# Variations on a nanobody against a bacterial sortilin-domain protein

The starting design was a nanobody modelled against a sortilin N-terminal domain-containing protein from the bacterial candidate phyla. It lay across the target's strands and adjoining loops, using its three CDRs and one face of its framework.

Target sequence, possibly one domain of the protein: MGGLPTKRTVNGFAVSPADPRTMYVAMRDGLFKSTDAGESWKPAGKGLRNLAAVAVNPRRPSEVYVATADGVIFRSTDGGTTWERQK

Starting nanobody: EVQLVESGGRLVRTGGSLRLSCAASGFTTNILGYGWFRQAPGKEREVVAAIFIGGGSTWHADSVKGRFTISRDNAKNTVYLQMNSLKPEDTAVYYCAALRLDDDDSTLFFYWGQGTQVTVSS

Computed backbone of the complex, before any changes:
């Protein structure tokens, strides 16, 4: 029953260490962000797809990283509003 | 819709252990995972642990790592929180939550249980 791959799998989850109400869910379809401890979620990062991981820099909470399944890294310095591909 | 019923909250001493259960019933299609949240008096609700469908991956807040463990029994549609080495700071109402994706609008939201009280005494 559950043996088939689905595009709706959560591949990464992160919570900001500085603000535990700020949460990120990484999926194949993109990144979602909540700032109200999961009461509502918004898409974050136009064009981000095929995500396998998300992490928050604990010393710079607005600095967020995502990784695609094929190894491409993107970084945000504004809490997931804008993203820049890393080397 | 999905219904979540928490159980197991009670008074325990500092250093004690407690296991919370969350039984999920009803329409569970498109559930991506489950979480335990807590809300202490005068504080905002915070996520404590999460477990996700399909990979079995788990996440725990730094404040509970090594002490709390989320797990899931797929056959019983039940999620657990094993709580060890309890501290007075863990006193809170604990809520089970199910993360669901609405296929039509790609909207994520939680379904919430009614909560179970955990009180840790000195």
């Amino acid at each position: 029953m559950g043996g088939l791959p689905t595009k709706r799998t959560v591949n990464g989850f992160a919570v900001s260490p500085a603000d535990p109400r700020t949460m990120y869910v990484a999926m194949r379809d993109g990144l979602f962000k909540s700032t109200d401890a999961g009461e509502s979620w918004k898409p974050a990062g136009k064009g981000l797809r095929n995500l396998a991981a998300v992490a928050v820099n604990p010393r710079r909470p607005s600095e967020v990283y995502v990784a695609t399944a094929d190894g491409v890294i993107f970084r945000s310095t504004d809490g997931g509003t804008t993203w820049e591909r890393q080397k | 819709e999905v219904q979540l019923v928490e159980s197991g909250g009670r008074l325990v001493r500092t250093g004690g252990s407690l296991r919370l259960s969350c039984a999920a019933s009803g329409f569970t299609t498109n559930i991506l995972g489950y979480g335990w949240f807590r809300q202490a008096p005068g504080k905002e609700r915070e996520v404590v642990a999460a477990i996700f469908i399909g990979g079995g991956s788990t996440w725990h807040a730094d404040s509970v790592k090594g002490r709390f463990t989320i797990s899931r029994d797929n056959a019983k549609n039940t999620v657990y929180l094993q709580m060890n080495s309890l501290k007075p700071e863990d006193t809170a109402v604990y809520y089970c939550a199910a993360l669901r994706l609405d296929d039509d609008d790609s909207t994520l939201f939680f379904y919430w249980g009614q909560g179970t009280q955990v009180t840790v005494s000195s």

Structures and outcomes alike were computed rather than measured, with each effect drawn from a comparison of predicted interfaces. Numbering is sequential along each chain and follows no antibody scheme.

The middle of the interface was hydrophobic. The binder's Leu32 in CDR1 met target Arg8, Val10 and Met27, while Phe52 and Trp59 in CDR2 together covered target Val10, Phe13 and Val15. From CDR3, Leu108 and Phe110 converged on target Trp41. The framework placed Phe37 against target Met23 and Ala37, and Val47 against target Val15 and Met23. Nearby, binder Glu44 and Arg45 formed salt bridges with target Arg21 and Glu39, respectively.

Each mutant was made from, and compared with, the best design so far, called the template. All edits were in the binder.

## L108D/F110Y

In CDR3, Leu108 rested on target Val25, Phe32 and Trp41, and Phe110 on target Gly38 and Trp41. The calculation strongly disfavored changing them to aspartate and tyrosine. No reliable pose emerged, but burying a carboxylate in that hydrophobic patch was probably costly. The tyrosine's share could not be separated.

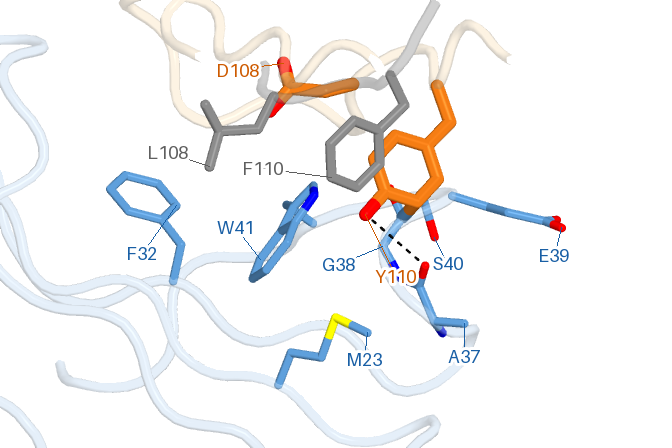
L108D/F110Y, with old side chains in gray, new ones in orange and target residues, including Phe32, Gly38 and Trp41, in blue. Each close-up shows one of several predicted models, with close polar atoms joined by dashes; a bond that most other predictions lack is treated as absent in the text.

## L32M/S106F

Methionine replaced Leu32, which lay against target Arg8, Val10 and Met27, and phenylalanine replaced CDR3 Ser106, which only grazed target Arg8 and Phe32. This mutant was disfavored, and its placement was uncertain. A flexible methionine may have fitted less neatly than leucine, or the new ring may have lacked room.

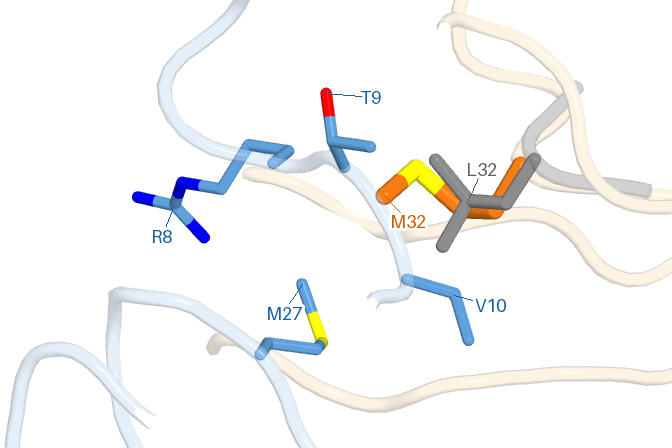
L32M beside target Arg8, Thr9, Val10 and Met27.

## L99Y/D103V

Both edits fell in CDR3, where Leu99 brushed target Val10, Val25 and Trp41 and Asp103 had no consistent partner. The pair was heavily disfavored by the calculation. Without a dependable pose, one could only suspect that tyrosine crowded the space beside the strands, or that valine changed the loop's shape.

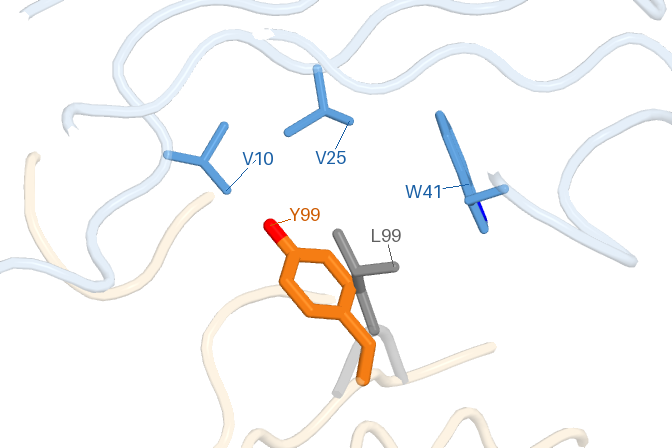
L99Y overlaid on the template's pose, with target Val10, Val25 and Trp41.

## D103I/S106T

Here two β-branched residues entered CDR3, replacing Asp103, which made no lasting contact, and Ser106, at the fringe of target Arg8 and Phe32. The calculation disfavored the result and left its docking unresolved. Branching close to the backbone limits conformation, which may have suited this loop poorly.

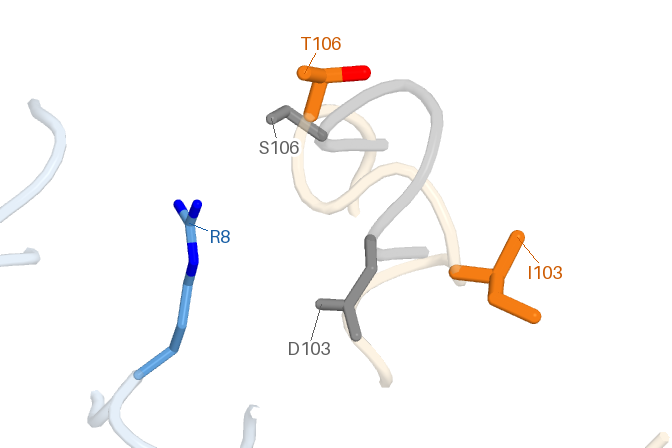
D103I/S106T near target Arg8.

## L32V/L108F

This mutant shortened Leu32, next to target Arg8, Val10 and Met27, and enlarged Leu108, next to target Val25, Phe32 and Trp41. It was disfavored, with no trustworthy arrangement of the complex. Since both replacements were hydrophobic, shape probably mattered at one or both sites.

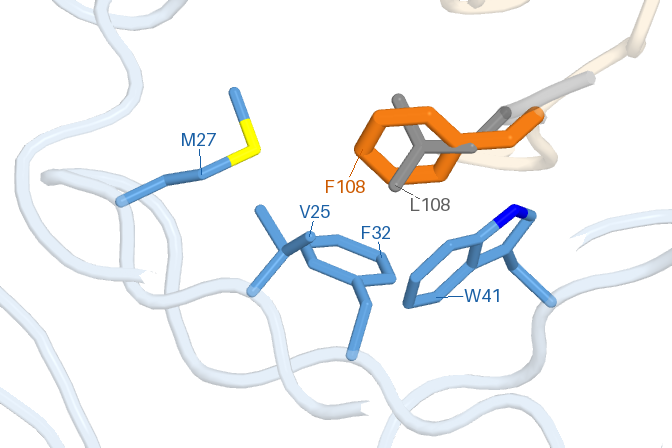
L108F among target Val25, Met27, Phe32 and Trp41.

## F52R

Arginine took the place of Phe52, whose ring sat on target Val10 and Phe13. This single edit was strongly disfavored, and the binder could no longer be placed with confidence. The likely reason was that a flat, nonpolar partner for those residues had become a charged group that is expensive to remove from water.

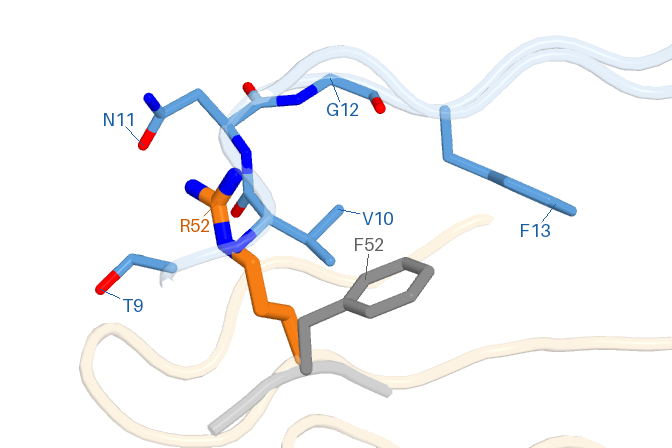
F52R superimposed on the template's pose, with target Thr9 through Phe13.

## L32I/L108A

Leu32, against target Arg8, Val10 and Met27, became its isomer, while Leu108, against target Val25, Phe32 and Trp41, was cut back to alanine. The calculation disfavored the combination and gave no clear pose. Alanine presumably left the aromatic patch underfilled, although the shifted branch of isoleucine could also have contributed.

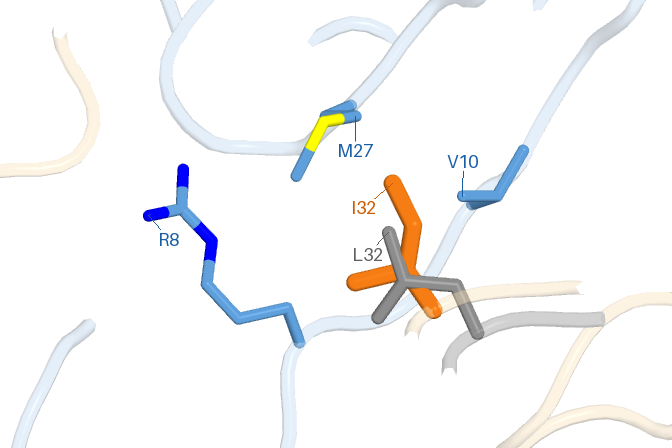
L32I beside target Arg8, Val10 and Met27.

## L32Q/F52S

Polar residues replaced Leu32 and Phe52, which shared target Val10, with the leucine also reaching target Arg8 and Met27 and the ring reaching target Phe13. The mutant was disfavored by a wide margin. Its contacts could not be read reliably, but neither glutamine nor serine would be expected to replace the hydrophobic cover over target Val10.

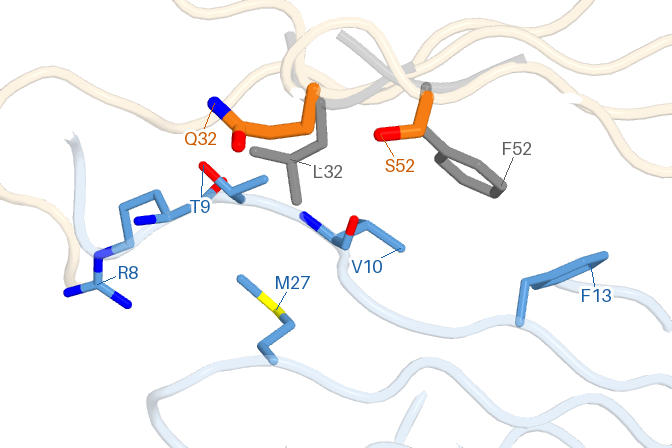
L32Q/F52S laid over the template's pose, with target Arg8, Val10, Phe13 and Met27.

## T29S/D103G

These edits trimmed Thr29 in CDR1 and Asp103 in CDR3, neither of which touched the target consistently. The calculation disfavored them, and the pose was uncertain. Lost contacts did not explain this, though glycine may have loosened CDR3.

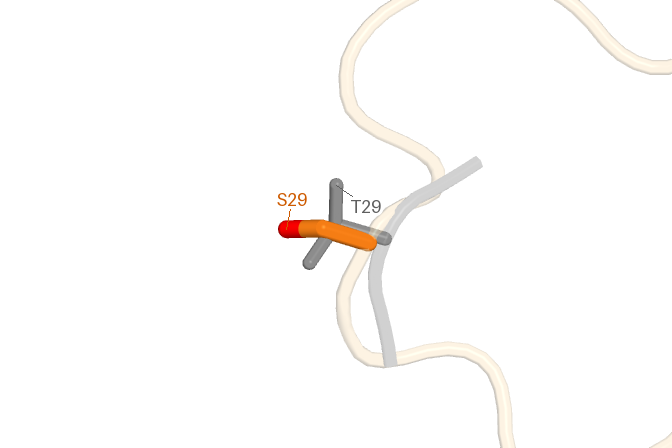
T29S, with no target residue close enough to draw.

## L108W/F110Y

Tryptophan replaced Leu108 over target Val25, Phe32 and Trp41, and Phe110 gained a hydroxyl beside target Gly38 and Trp41. This pairing was sharply disfavored and yielded no convincing complex. An indole may simply have been too large for the leucine's site, with the tyrosine's part again unresolved.

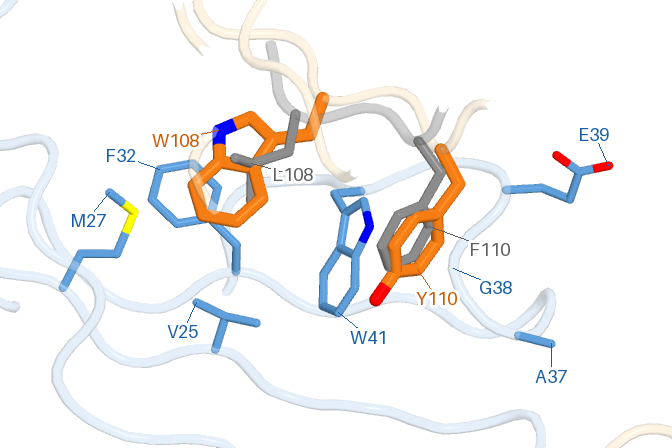
L108W/F110Y with target Val25, Phe32, Gly38 and Trp41.

## L101G

Glycine removed the side chain of CDR3 Leu101, which leaned on target Arg8. The calculation was essentially indifferent, and the template stayed as it was.

Gly101 scarcely reached the arginine, but binder Asp103 gained a backbone hydrogen bond to it. Binder Asp105 also came near the like charge of target Asp29. These gains and losses may have cancelled, or the leucine may have contributed little.

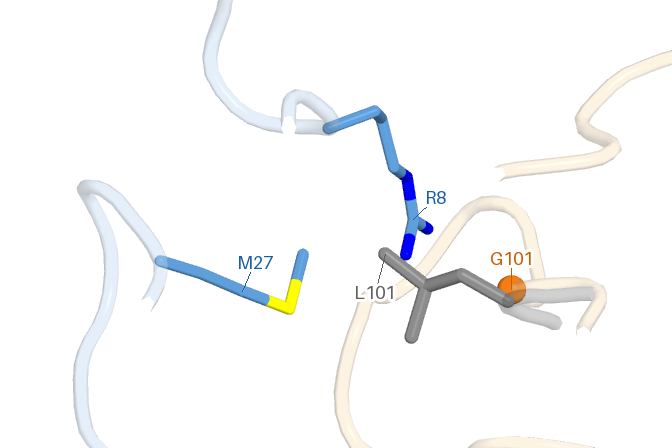
L101G near target Arg8 and Met27.

## D105L/L108D

This mutant exchanged two CDR3 residues: Asp105, which had no regular target contact, and Leu108, seated on target Val25, Phe32 and Trp41. The swap was disfavored by the calculation, with no well-defined pose. Composition was unchanged, suggesting that a leucine elsewhere in the loop could not make up for a charge facing the hydrophobic patch.

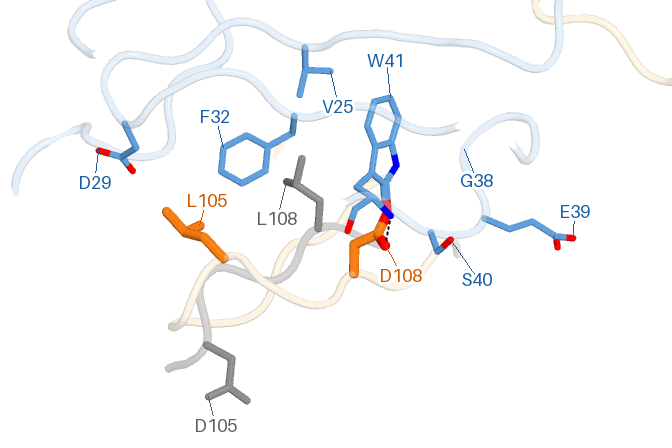
D105L/L108D with target Val25, Asp29, Phe32 and Trp41.

## I31T

Threonine replaced Ile31, a CDR1 residue with no persistent target contact. The calculation favored this mutant, and it became the template.

Thr31 had no regular partner either, so direct contacts did not account for the gain. A smaller, more polar residue may have sat more comfortably in the loop that presented binder Leu32.

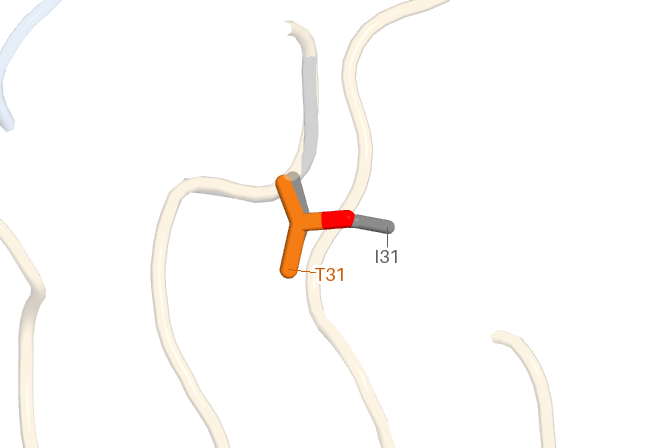
I31T, with no target residue within drawing distance.

## L101Y/F110Y

Tyrosines replaced Leu101, which lay on target Arg8, and Phe110, which in this template rested on target Gly38. Together they were favored by the calculation, and both were carried forward with Thr31.

Tyr101 kept the contact with target Arg8, and Tyr110 met both Gly38 and Trp41 of the target. Binder Arg45 also gained a backbone hydrogen bond to target Arg21. An aromatic ring offers arginine a broad face and a possible cation–π interaction, which made position 101 a plausible source of the gain, but neither edit was tested alone.

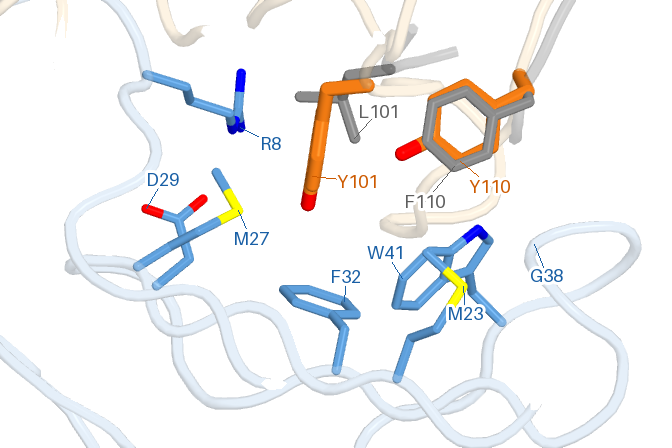
L101Y/F110Y with target Arg8, Phe32, Gly38 and Trp41.

## L99Y/D103I

In the current template, Leu99 lay against target Trp41 and Asp103 formed a salt bridge with target Arg8. Their replacement by tyrosine and isoleucine was strongly disfavored, leaving no credible pose. Isoleucine could not keep the salt bridge, and tyrosine may again have been too bulky. Both mutants containing Tyr99 also changed Asp103, so the two explanations remained entangled.

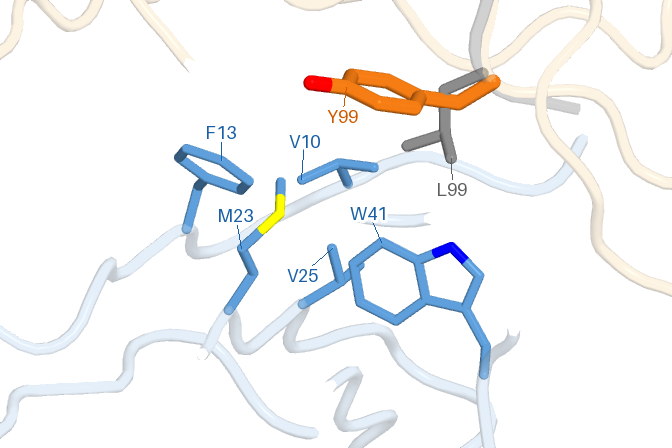
L99Y placed on the template's pose, with target Val10, Phe13, Met23, Val25 and Trp41.

## T29S/I53L

These conservative edits altered Thr29, which now skimmed target Lys7, and CDR2 Ile53, which had no stable contact. The mutant was neither favored nor disfavored to any clear degree, and the template was kept. Neither new residue engaged the target steadily, consistent with peripheral positions that tolerated small changes.

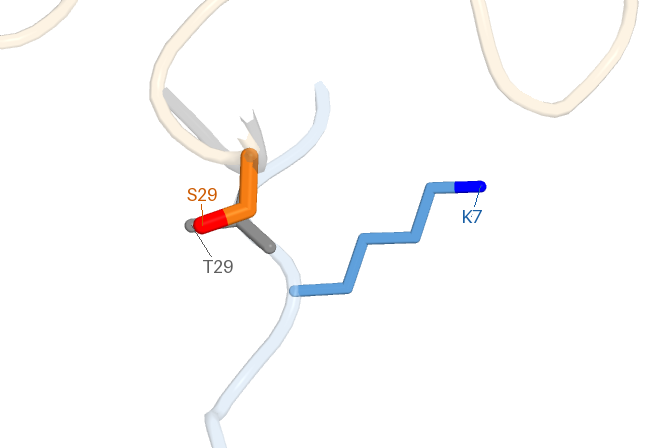
T29S near target Lys7.

## Y101F/Y110F

Hydroxyls were removed from Tyr101, on target Arg8, and Tyr110, on target Gly38 and Trp41. The calculation favored the phenylalanines, making this mutant the template.

Phe101 reached target Phe32 as well as Arg8, while Phe110 kept the tyrosine's partners. Elsewhere, binder Phe37 lost its contact with target Met23, as did binder Leu99 with target Trp41. A less polar ring at 101 may have settled better between the arginine and its aromatic neighbor, although the return to Phe110 could also have helped.

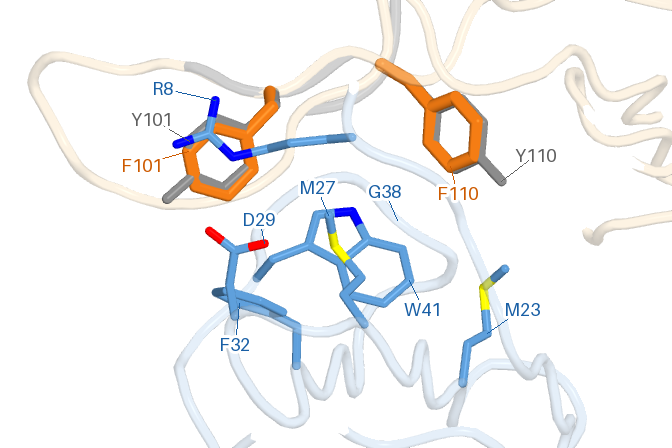
Y101F/Y110F with target Arg8, Phe32, Gly38 and Trp41.

## The design with I31T/L101F

That last mutant was the best overall. With position 110 restored, it differed from the start only by I31T/L101F, yet the calculation strongly favored it over the start and predicted its interface with confidence.

Final nanobody: EVQLVESGGRLVRTGGSLRLSCAASGFTTNTLGYGWFRQAPGKEREVVAAIFIGGGSTWHADSVKGRFTISRDNAKNTVYLQMNSLKPEDTAVYYCAALRFDDDDSTLFFYWGQGTQVTVSS

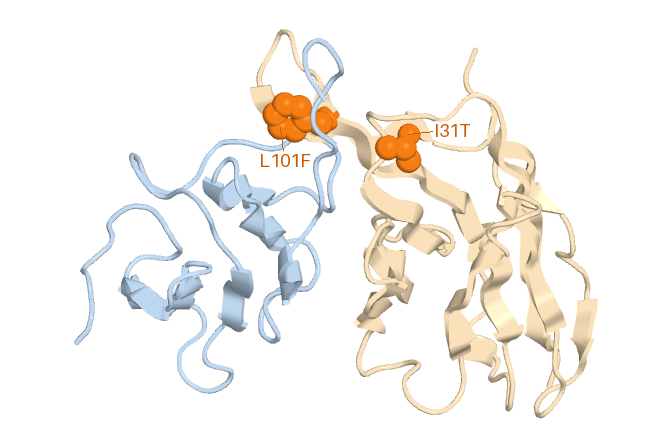
The whole final complex, with the target in pale blue, the binder in pale orange and the I31T/L101F side chains as orange spheres.

For this target, the predictions favored hydrophobic side chains of the right shape across the middle of the site. Binder Leu32 and Phe52 covered target Val10, Leu108 filled the patch of target Val25, Phe32 and Trp41, and an aromatic residue at binder position 110 lay by target Gly38 and Trp41. The best design also had phenylalanine at 101, against target Arg8 and Phe32, and threonine at 31, outside the direct contacts.

Binder Val47 and Trp59 extended the hydrophobic surface, and Thr107 touched target Phe32 while hydrogen bonding to the backbone of target Trp41. Binder Glu44, Arg45 and Asp103 paired with the opposite charges of target Arg21, Glu39 and Arg8. Of these supporting residues only Asp103 was varied, and never alone.

The predictions argued most directly against arginine at binder position 52. Through paired edits, they also argued against serine there, a charge or a marked size change at 108, substitutes for Leu32, tyrosine at 99 and the loss of Asp103.